Interviewer: What is the target?

Designer: A CoA-binding domain-containing protein from Chytridiomycetes, possibly just one domain of it. Nothing here has been assayed: the structures and all effects on binding are a model's predictions.

Interviewer: The target sequence is MTPPTYSSAAKMALAQAQFFKQGKFAVVGASQDPSKFGYKVLKWYLNHDLPVVPINPNGRAIDNIPTLLSLSALPCASSYAISVITPPSVTRGVIAQAEELGIRHVWLQPGAEDAEALATATASGMNVIAGGGVCVLVSGSEAMRAAAKL

The starting antibody Fv, numbered sequentially along each chain, is VH: QVQLVQSGAEVKKPGSSVKVSCKASGGTDANSVISWVRQAPGQGLEWMGWIIPRLGIPNYAQKFQGRVIITADESSNTAYMELNSLKSEDTAVYYCAKMVRIREGDDPLYSYWVMAIWGQGTMVTVSS VL: DIVLTQTPLSLPVSLGDQASISCRSSQSLVLSDGSSNLHWYLQKPGQSPKLLIYKASNRFSGVPDRFSGSGSGTDFTLKISRVEAEDLGVYFCSQFFGSPSITFGAGTKLELK

Co-folded model of the target and the binder:
């Protein structure tokens, strides 16, 4: 029995729903600066009462939420789904580390996409959400509802 | 109407260990941070460490690194603090405290966490 | 670690007096939004600490308006405009800023003369 073929939009919606099935989240490139996208994405998770930890090499707490220096500090890192808000060249390293840690769900937020990182994530069998301007701030609530139906 | 209820007082001998529980009742934020703070008789407050229970991520004050283990059980909404190799100077009241989310202004994107809910305290006496 | 230094350590008062307590931080506590990450607690005899003021100047829910906090950066003040009997106890300042550690000042005991 061959699996059904889905349109590009249906595959993206399924990938987003599968991302939220993880139940534990990290925001790579989180920022303490409220004007930055990395802050807004972190706050989206917090405002939706999702368990989330910010990742930033500067280690500064964000609104008194503790920050981790890297993905390697996550306990049982493979159980996390990660949102990535980094420059494309930094994203390559983040994806390499995610692969080493067995992280399977990655959402490259707008501005973080990198062709090499995408190729690596796809070849590793990761569930990768990227491209088309798709961001958690816009489609995250629908994705969460869809995940509940899986 | 969140409350933190701690386990009862304990008397321990030097060299032993103690494990204090802190059960949260009422609504629980997925990103709660539970801190452990102790107070020796007649002394000030001393932070020992925290945990993010839903993520299992602890952090320890340097003074207690290697002697304290902070854990959480999601299914029972309970955090634990275990202090090993007890000494007489570890005689104190041990508190757990929880971060409460405060929304600033009308924008739901802006909020801040403060340590506002405290357990009743657990007296641990270490005597020979 | 950030050190918080409170003065005075003991503050004798009569009921109805104004009281003022200082807290100084070894490092700036300014957040990116310009506010300061300094908090005040009251511990009454035999009780757990209770939050009074957060982010230097914001009264927590249920805290009477006779309590006010001021200051920014490194120097902070808690004022009580008219001391009442239920205000007696030990006042602590506290911070949770930039570092994983939380620290407290040594406390100021507000007591009757």
């Amino acid at each position: 029995m061959t699996p059904p073929t889905y349109s590009s939009a249906a595959k993206m919606a399924l990938a987003q729903a599968q991302f939220f099935k993880q139940g534990k989240f990290a925001v790579v490139g989180a920022s303490q600066d409220p004007s930055k996208f990395g802050y807004k994405v972190l706050k989206w998770y917090l405002n939706h009462d999702l368990p989330v930890v910010p990742i930033n090499p500067n280690g500064r707490a964000i609104d008194n939420i503790p920050t981790l220096l890297s993905l390697s500090a996550l306990p049982c890192a493979s159980s996390y789904a990660i949102s990535v808000i980094t420059p494309p060249s930094v994203t390559r390293g983040v994806i390499a580390q995610a692969e080493e840690l067995g992280i399977r769900h990655v959402w490259l937020q707008p501005g973080a996409e990198d062709a090499e990182a995408l190729a690596t994530a796809t070849a590793s069998g990761m569930n990768v959400i990227a491209g088309g301007g798709v961001c958690v701030l816009v489609s995250g609530s629908e994705a969460m509802r869809a995940a509940a139906k899986l | 109407q969140v409350q933190l209820v701690q386990s009862g007082a304990e008397v321990k001998k030097p060299g032993s260990s103690v494990k204090v529980s802190c059960k949260a009742s009422g609504g629980t934020d997925a990103n709660s941070v539970i801190s452990w703070v102790r107070q020796a008789p007649g002394q000030g407050l001393e932070w020992m460490g925290w945990i993010i229970p839903r993520l299992g991520i602890p952090n320890y004050a340097q003074k207690f690194q290697g002697r304290v283990i902070i854990t959480a059980d999601e299914s029972s909404n309970t955090a634990y603090m275990e202090l090993n190799s007890l000494k007489s100077e570890d005689t104190a009241v041990y508190y757990c405290a929880k971060m409460v989310r405060i929304r600033e202004g009308d924008d739901p994107l802006y909020s801040y966490w403060v340590m506002a809910i405290w357990g009743q305290g657990t007296m641990v006496t270490v005597s020979s | 670690d950030i050190v918080l230094t409170q003065t005075p350590l003991s503050l004798p008062v009569s009921l109805g007096d104004q009281a003022s307590i200082s807290c100084r931080s070894s490092q700036s506590l300014v957040l990116s939004d310009g506010s300061s990450n300094l908090h005040w607690y009251l511990q009454k005899p035999g009780q757990s600490p209770k939050l009074l003021i957060y982010k230097a100047s914001n009264r927590f829910s249920g805290v009477p308006d006779r309590f006010s906090g001021s200051g920014s950066g490194t120097d902070f003040t808690l004022k009580i405009s008219r001391v009442e009997a239920e205000d007696l106890g030990v006042y602590f300042c506290s911070q949770f800023f930039g570092s994983p550690s939380i620290t407290f000042g040594a406390g100021t005991k507000l007591e009757l003369k």

Where does it sit?

Designer: Across the target's Tyr39–Asn47 helix, the strand residues Val52 and Val53, and neighbouring loops, including Asn58–Leu68. Residues given without a chain label belong to the target.

Interviewer: What does heavy-chain Trp113→Tyr do?

Designer: This CDR-H3 tryptophan rests against Leu46, Asp63 and Ile65, its backbone hydrogen-bonding to Asp63 and Asn64. The substitution is predicted to boost binding, and the mutant becomes the template. Tyrosine keeps both bonds and the Ile65 contact, so the smaller ring may simply fit more comfortably.

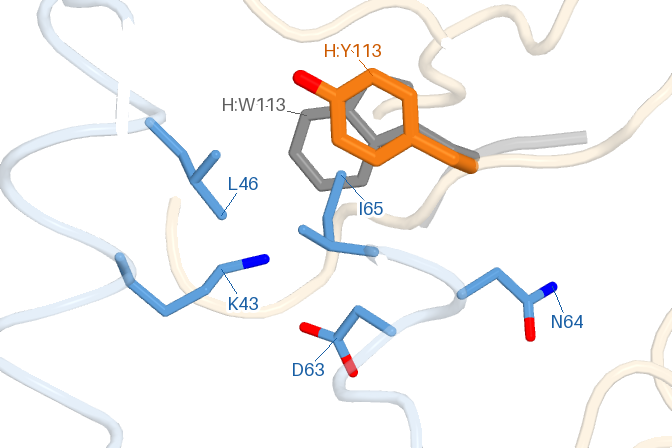
Heavy-chain Trp113→Tyr near target Leu46, Asp63, Asn64 and Ile65, with the old side chain gray, the new one orange and target residues blue. The close-ups each come from a single predicted structure, whose polar contacts are dashed; only those that persist from model to model count as bonds in the text.

Interviewer: And heavy-chain Ser111→Asp + Tyr113→Trp + light-chain Asn37→Ala?

Designer: The serine hydrogen-bonds to Lys43, the tyrosine holds Asp63–Ile65, and the asparagine bonds to Asn64. Together the substitutions are predicted to diminish binding. The pose shifts, tryptophan only grazes Asn64, and the other two make no lasting contact. A loosened hold around Asn64 is a plausible cause.

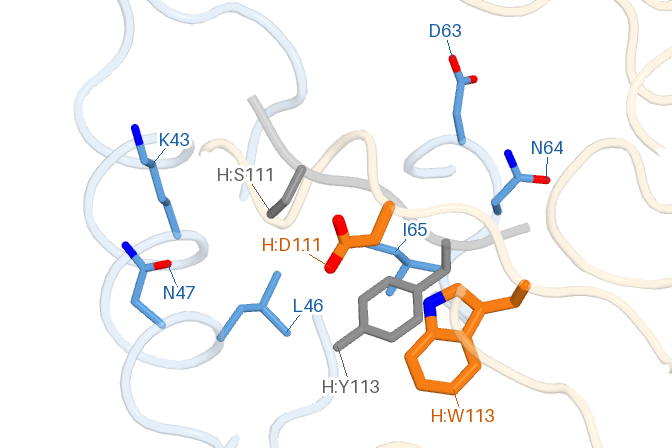
Heavy-chain Ser111→Asp + Tyr113→Trp near target Lys43, Asp63 and Asn64.

Interviewer: What about heavy-chain Pro108→Ser?

Designer: The proline's backbone bonds to Asn47. Serine is predicted to diminish binding. It loses that contact, and bonds from heavy-chain Ser111 to Lys43 and heavy-chain Tyr113 to Asp63 also disappear. Proline's rigidity probably helps shape CDR-H3.

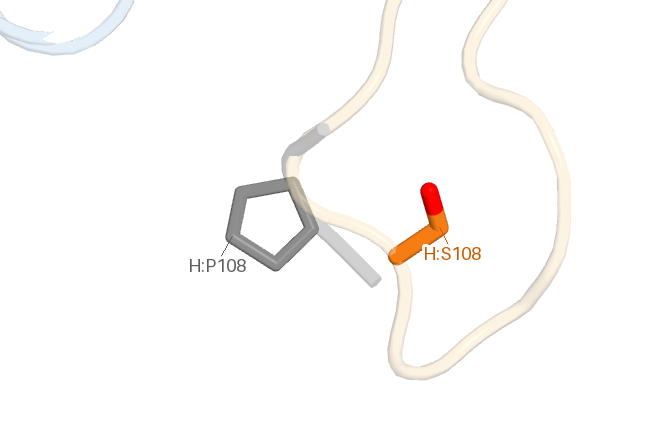
Heavy-chain Pro108→Ser, with the old binder laid onto the new pose and no target residue near enough to draw.

Interviewer: How does heavy-chain Ser111→Pro + light-chain Leu31→Phe + Phe97→Gln fare?

Designer: The serine bonds to Lys43, the leucine has no stable partner, and the phenylalanine lies against Arg60. This mutant is predicted to diminish binding sharply. Proline still meets Lys43 and the new phenylalanine reaches Asp63 and Asn64, but glutamine leaves Arg60, and heavy-chain Tyr113 loses its backbone bond to Asp63. Those losses may outweigh the gains.

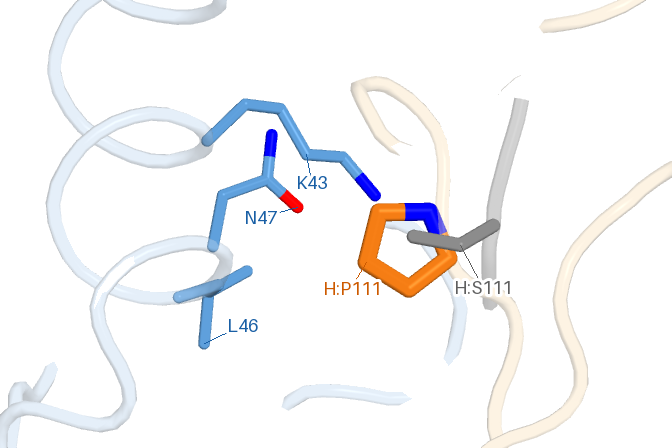
Heavy-chain Ser111→Pro beside target Lys43, Leu46 and Asn47.

Interviewer: Take heavy-chain Asp29→Ile + Leu109→Ile + light-chain Phe97→Leu.

Designer: The aspartate sits near the like-charged Asp49, the leucine touches Lys43 and bonds to Tyr39 through its backbone, and the phenylalanine meets Arg60. The combination is predicted to diminish binding greatly. No reliable pose emerges, so contacts cannot explain why.

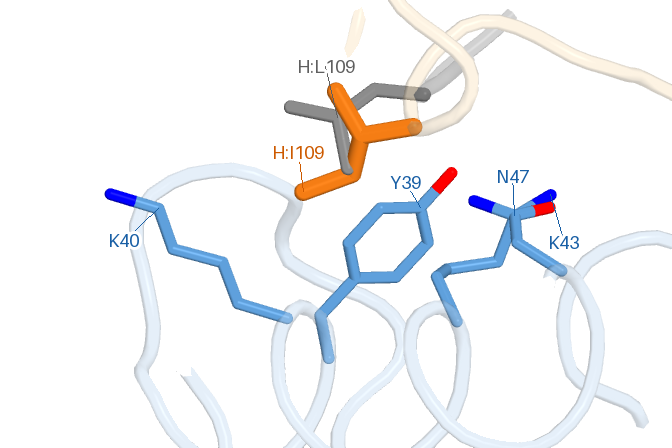
Heavy-chain Leu109→Ile near target Tyr39, Lys40 and Lys43.

Interviewer: What of heavy-chain Asp29→Ser + Arg54→Phe + light-chain Ser99→Asp?

Designer: The aspartate neighbours Asp49, the CDR-H2 arginine rests on Pro51, and the serine bonds to Thr67's backbone. These are predicted to diminish binding. Phenylalanine spreads over Lys24, Pro51, Val52 and Tyr80, but heavy-chain Leu55 loses the first three, and neither other new residue engages the target. The ring seems to displace a useful neighbour, while the Thr67 bond goes too.

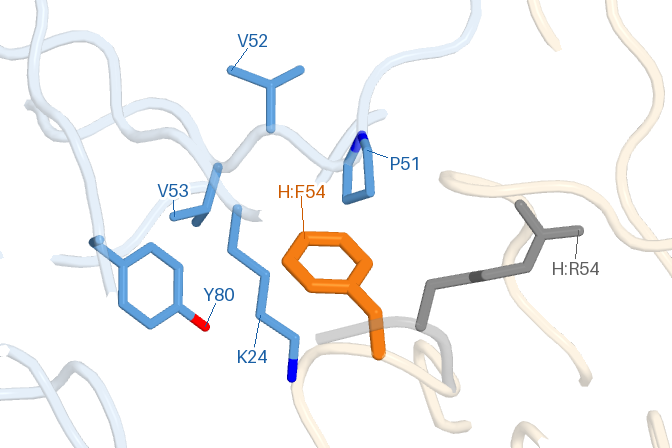
Heavy-chain Arg54→Phe among target Lys24, Pro51, Val52 and Tyr80.

Interviewer: And light-chain Gly98→Gln?

Designer: This CDR-L3 glycine has no steady contact. Glutamine is predicted to boost binding and joins the template. It hydrogen-bonds to Arg60 and Asn58's backbone and lies against Gly59, while CDR-L1 gains contacts with Gln32 and Pro34. A long side chain that both donates and accepts hydrogen bonds appears to suit this polar loop.

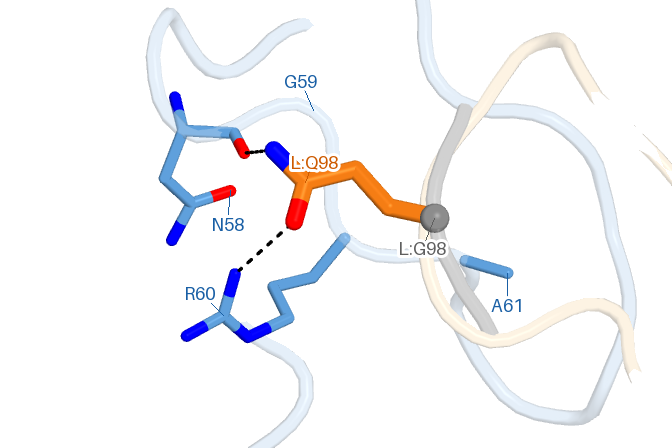
Light-chain Gly98→Gln beside target Asn58, Gly59 and Arg60.

Interviewer: What happens with heavy-chain Leu55→Pro + Pro108→Val + light-chain Asn37→Arg?

Designer: The leucine nestles among Lys24, Pro51, Val52, Val53 and Tyr80, the proline now just brushes Lys43 and Asn47, and the asparagine bonds to Asn64. The set is predicted to diminish binding severely. Valine bonds to Asn47 through its backbone and arginine forms a salt bridge with Asp63, but the new proline touches only Tyr80. Vacating that largely hydrophobic patch is a likely cost, though it isn't isolated here.

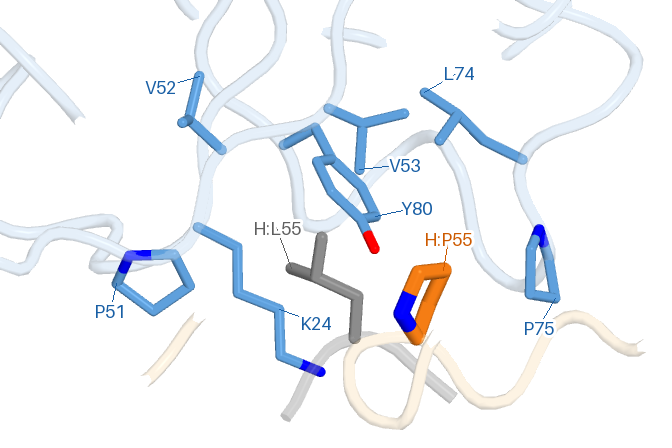
Heavy-chain Leu55→Pro near target Pro51, Val52, Val53 and Tyr80.

Interviewer: How about light-chain Asp33→Ser + Phe96→Val + Phe97→Tyr?

Designer: The aspartate touches Pro34, the first phenylalanine covers Ala61, Asn64 and Pro66, and the second meets Arg60 and pairs backbones with Ala61. The prediction is diminished binding. Tyrosine adds a hydrogen bond to Arg60, but valine reaches only Asn64 and serine hardly meets Pro34. The smaller side chains probably cover too little surface.

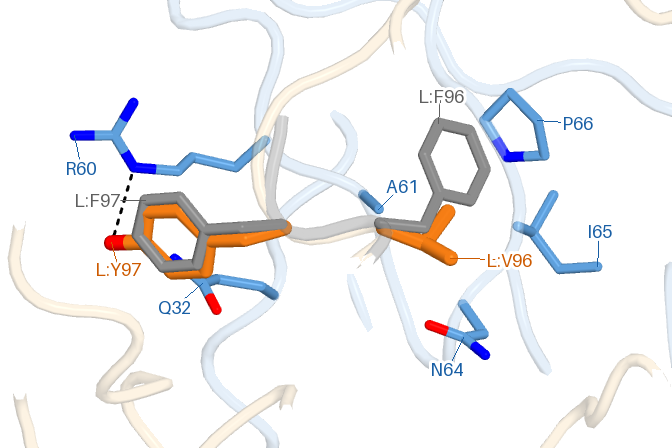
Light-chain Phe96→Val + Phe97→Tyr near target Arg60, Ala61, Asn64 and Pro66.

Interviewer: And heavy-chain Asp29→Leu + Ser111→Leu + light-chain Phe97→Leu?

Designer: The originals lie by Asp49, Lys43 and Arg60–Ala61, respectively. This trio is predicted to diminish binding steeply. The latter two leucines stay engaged, but the first finds no partner, and adjacent heavy-chain Ala30 loses Asp49 and Pro51. CDR-H1 may be unsettled despite relief from the like-charge pairing.

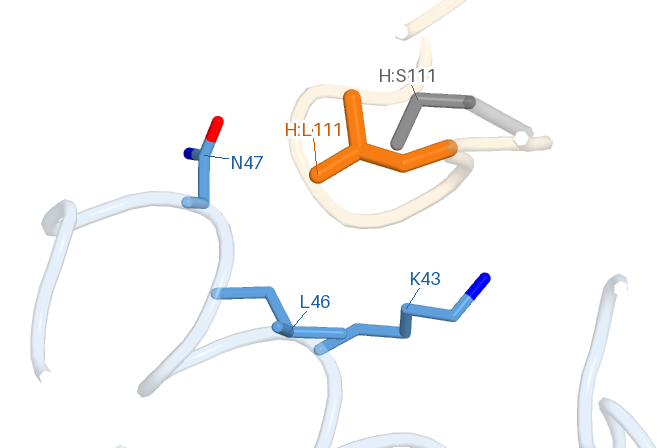
Heavy-chain Ser111→Leu beside target Lys43, Leu46 and Asn47.

Interviewer: What does heavy-chain Ser111→Asp do alone?

Designer: Serine bonds to Lys43 through both backbone and side chain. Aspartate is predicted to leave binding about the same, so the template stands. Only the backbone bond survives, with no salt bridge despite the opposite charges, and heavy-chain Leu109 switches its backbone bond from Tyr39 to Lys43. The serine hydroxyl looks dispensable.

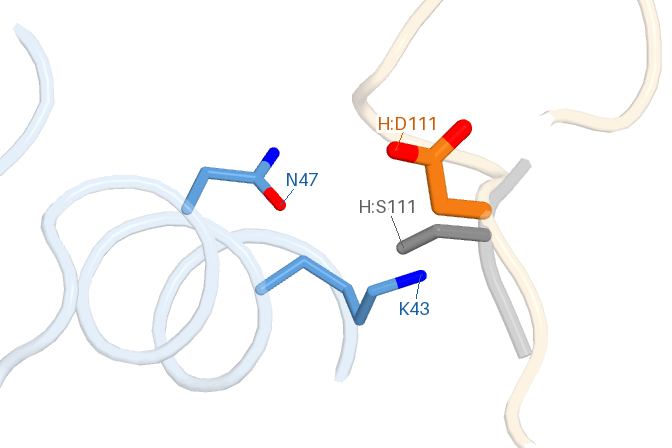
Heavy-chain Ser111→Asp beside target Lys43 and Asn47.

Interviewer: Consider heavy-chain Arg101→Asn + Tyr112→Leu + light-chain Leu31→Thr.

Designer: The arginine bonds to Asn47 and Leu46's backbone, though close to positive Lys43. The tyrosine lies on Asp63 and Asn64, and the leucine on Gln32. Here the substitutions are predicted to diminish binding. Asparagine loses the helix, the new leucine keeps only Asp63, and threonine scarcely reaches Gln32. Each replacement may be too short.

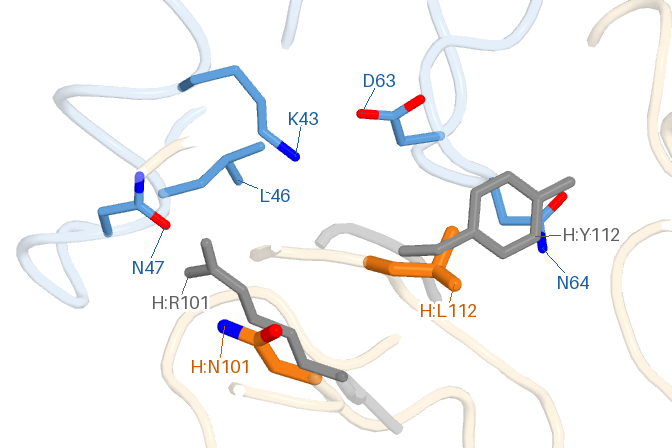
Heavy-chain Arg101→Asn + Tyr112→Leu near target Leu46, Asn47, Asp63 and Asn64.

Interviewer: What about heavy-chain Val33→Ile + Tyr112→Phe + light-chain Leu31→Asn?

Designer: The valine touches Pro66, the tyrosine Asp63 and Asn64, and the leucine Gln32. Predicted binding is essentially unchanged, and the template stays. Isoleucine and phenylalanine preserve their predecessors' contacts, while asparagine leaves Gln32. That suggests the tyrosine's ring matters more than its hydroxyl.

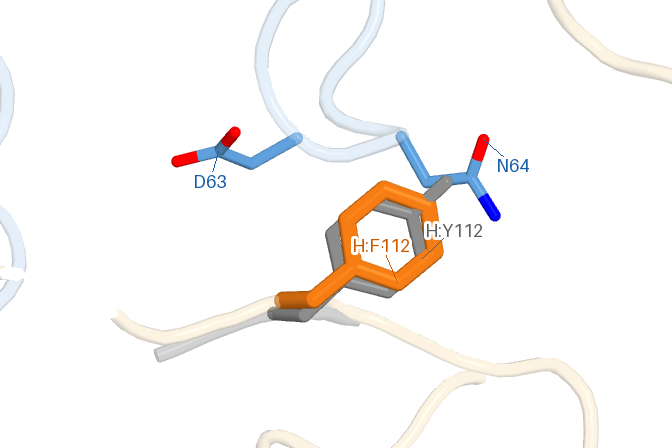
Heavy-chain Tyr112→Phe beside target Asp63 and Asn64.

Interviewer: And heavy-chain Pro58→Ala + Ser111→Asp + light-chain Ser32→Ala?

Designer: The proline has no steady contact, the heavy-chain serine bonds to Lys43, and the light-chain serine touches Asp33 and bonds to Gln32 through its backbone. The mutant is predicted to boost binding and becomes the template. Both alanines leave their positions' contacts unchanged, aspartate keeps the backbone bond, heavy-chain Leu109 bonds to Lys43, and light-chain Leu31 gains Arg60. Aspartate alone is neutral, so the gain presumably involves one or both alanines, but the contacts don't establish how.

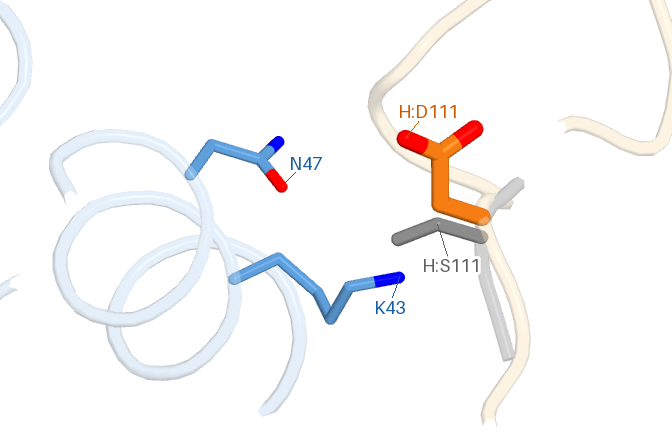
Heavy-chain Ser111→Asp near target Lys43 and Asn47.

Interviewer: Which design is best overall?

Designer: That last one, carrying heavy-chain Pro58→Ala + Ser111→Asp + Trp113→Tyr + light-chain Ser32→Ala + Gly98→Gln. It is predicted to bind far better than the start, with a confidently modelled interface.

Its sequence is VH: QVQLVQSGAEVKKPGSSVKVSCKASGGTDANSVISWVRQAPGQGLEWMGWIIPRLGIANYAQKFQGRVIITADESSNTAYMELNSLKSEDTAVYYCAKMVRIREGDDPLYDYYVMAIWGQGTMVTVSS VL: DIVLTQTPLSLPVSLGDQASISCRSSQSLVLADGSSNLHWYLQKPGQSPKLLIYKASNRFSGVPDRFSGSGSGTDFTLKISRVEAEDLGVYFCSQFFQSPSITFGAGTKLELK

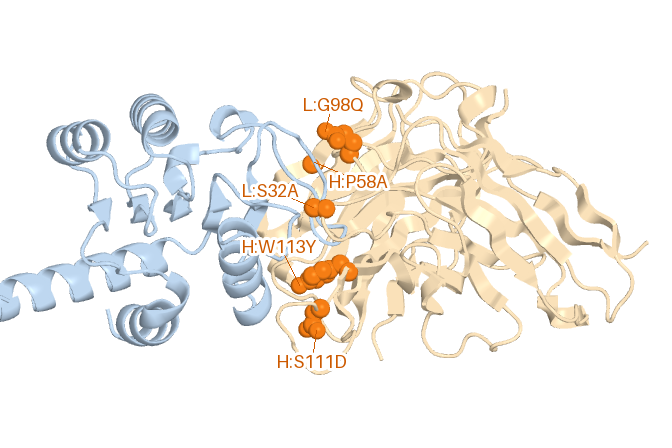
The final complex, target pale blue and binder pale orange, with side chains that differ from the start as orange spheres.

Interviewer: So what does this target want from a binder?

Designer: Along its Asn58–Leu68 loop, the predictions favor tyrosine over tryptophan at heavy-chain 113 and glutamine over glycine at light-chain 98. At the helix, they favor proline over serine at heavy-chain 108, while heavy-chain 111 accepts serine or aspartate, both bonding to Lys43 through the backbone.

Less certainly, since the evidence comes from combined substitutions, they favor hydrophobic heavy-chain Leu55 on the strand patch and aromatic rings at heavy-chain 112 and light-chain 96 and 97. They also favor keeping the polar reach of heavy-chain Arg101 to Asn47, light-chain Asn37 to Asn64 and light-chain Ser99 to Thr67.

They argue against shrinking these anchors, crowding heavy-chain Leu55 or disturbing the backbone pairing with Asp63. An apparent charge clash also deserves caution: every mutant replacing heavy-chain Asp29 is predicted to diminish binding, although none changes it alone.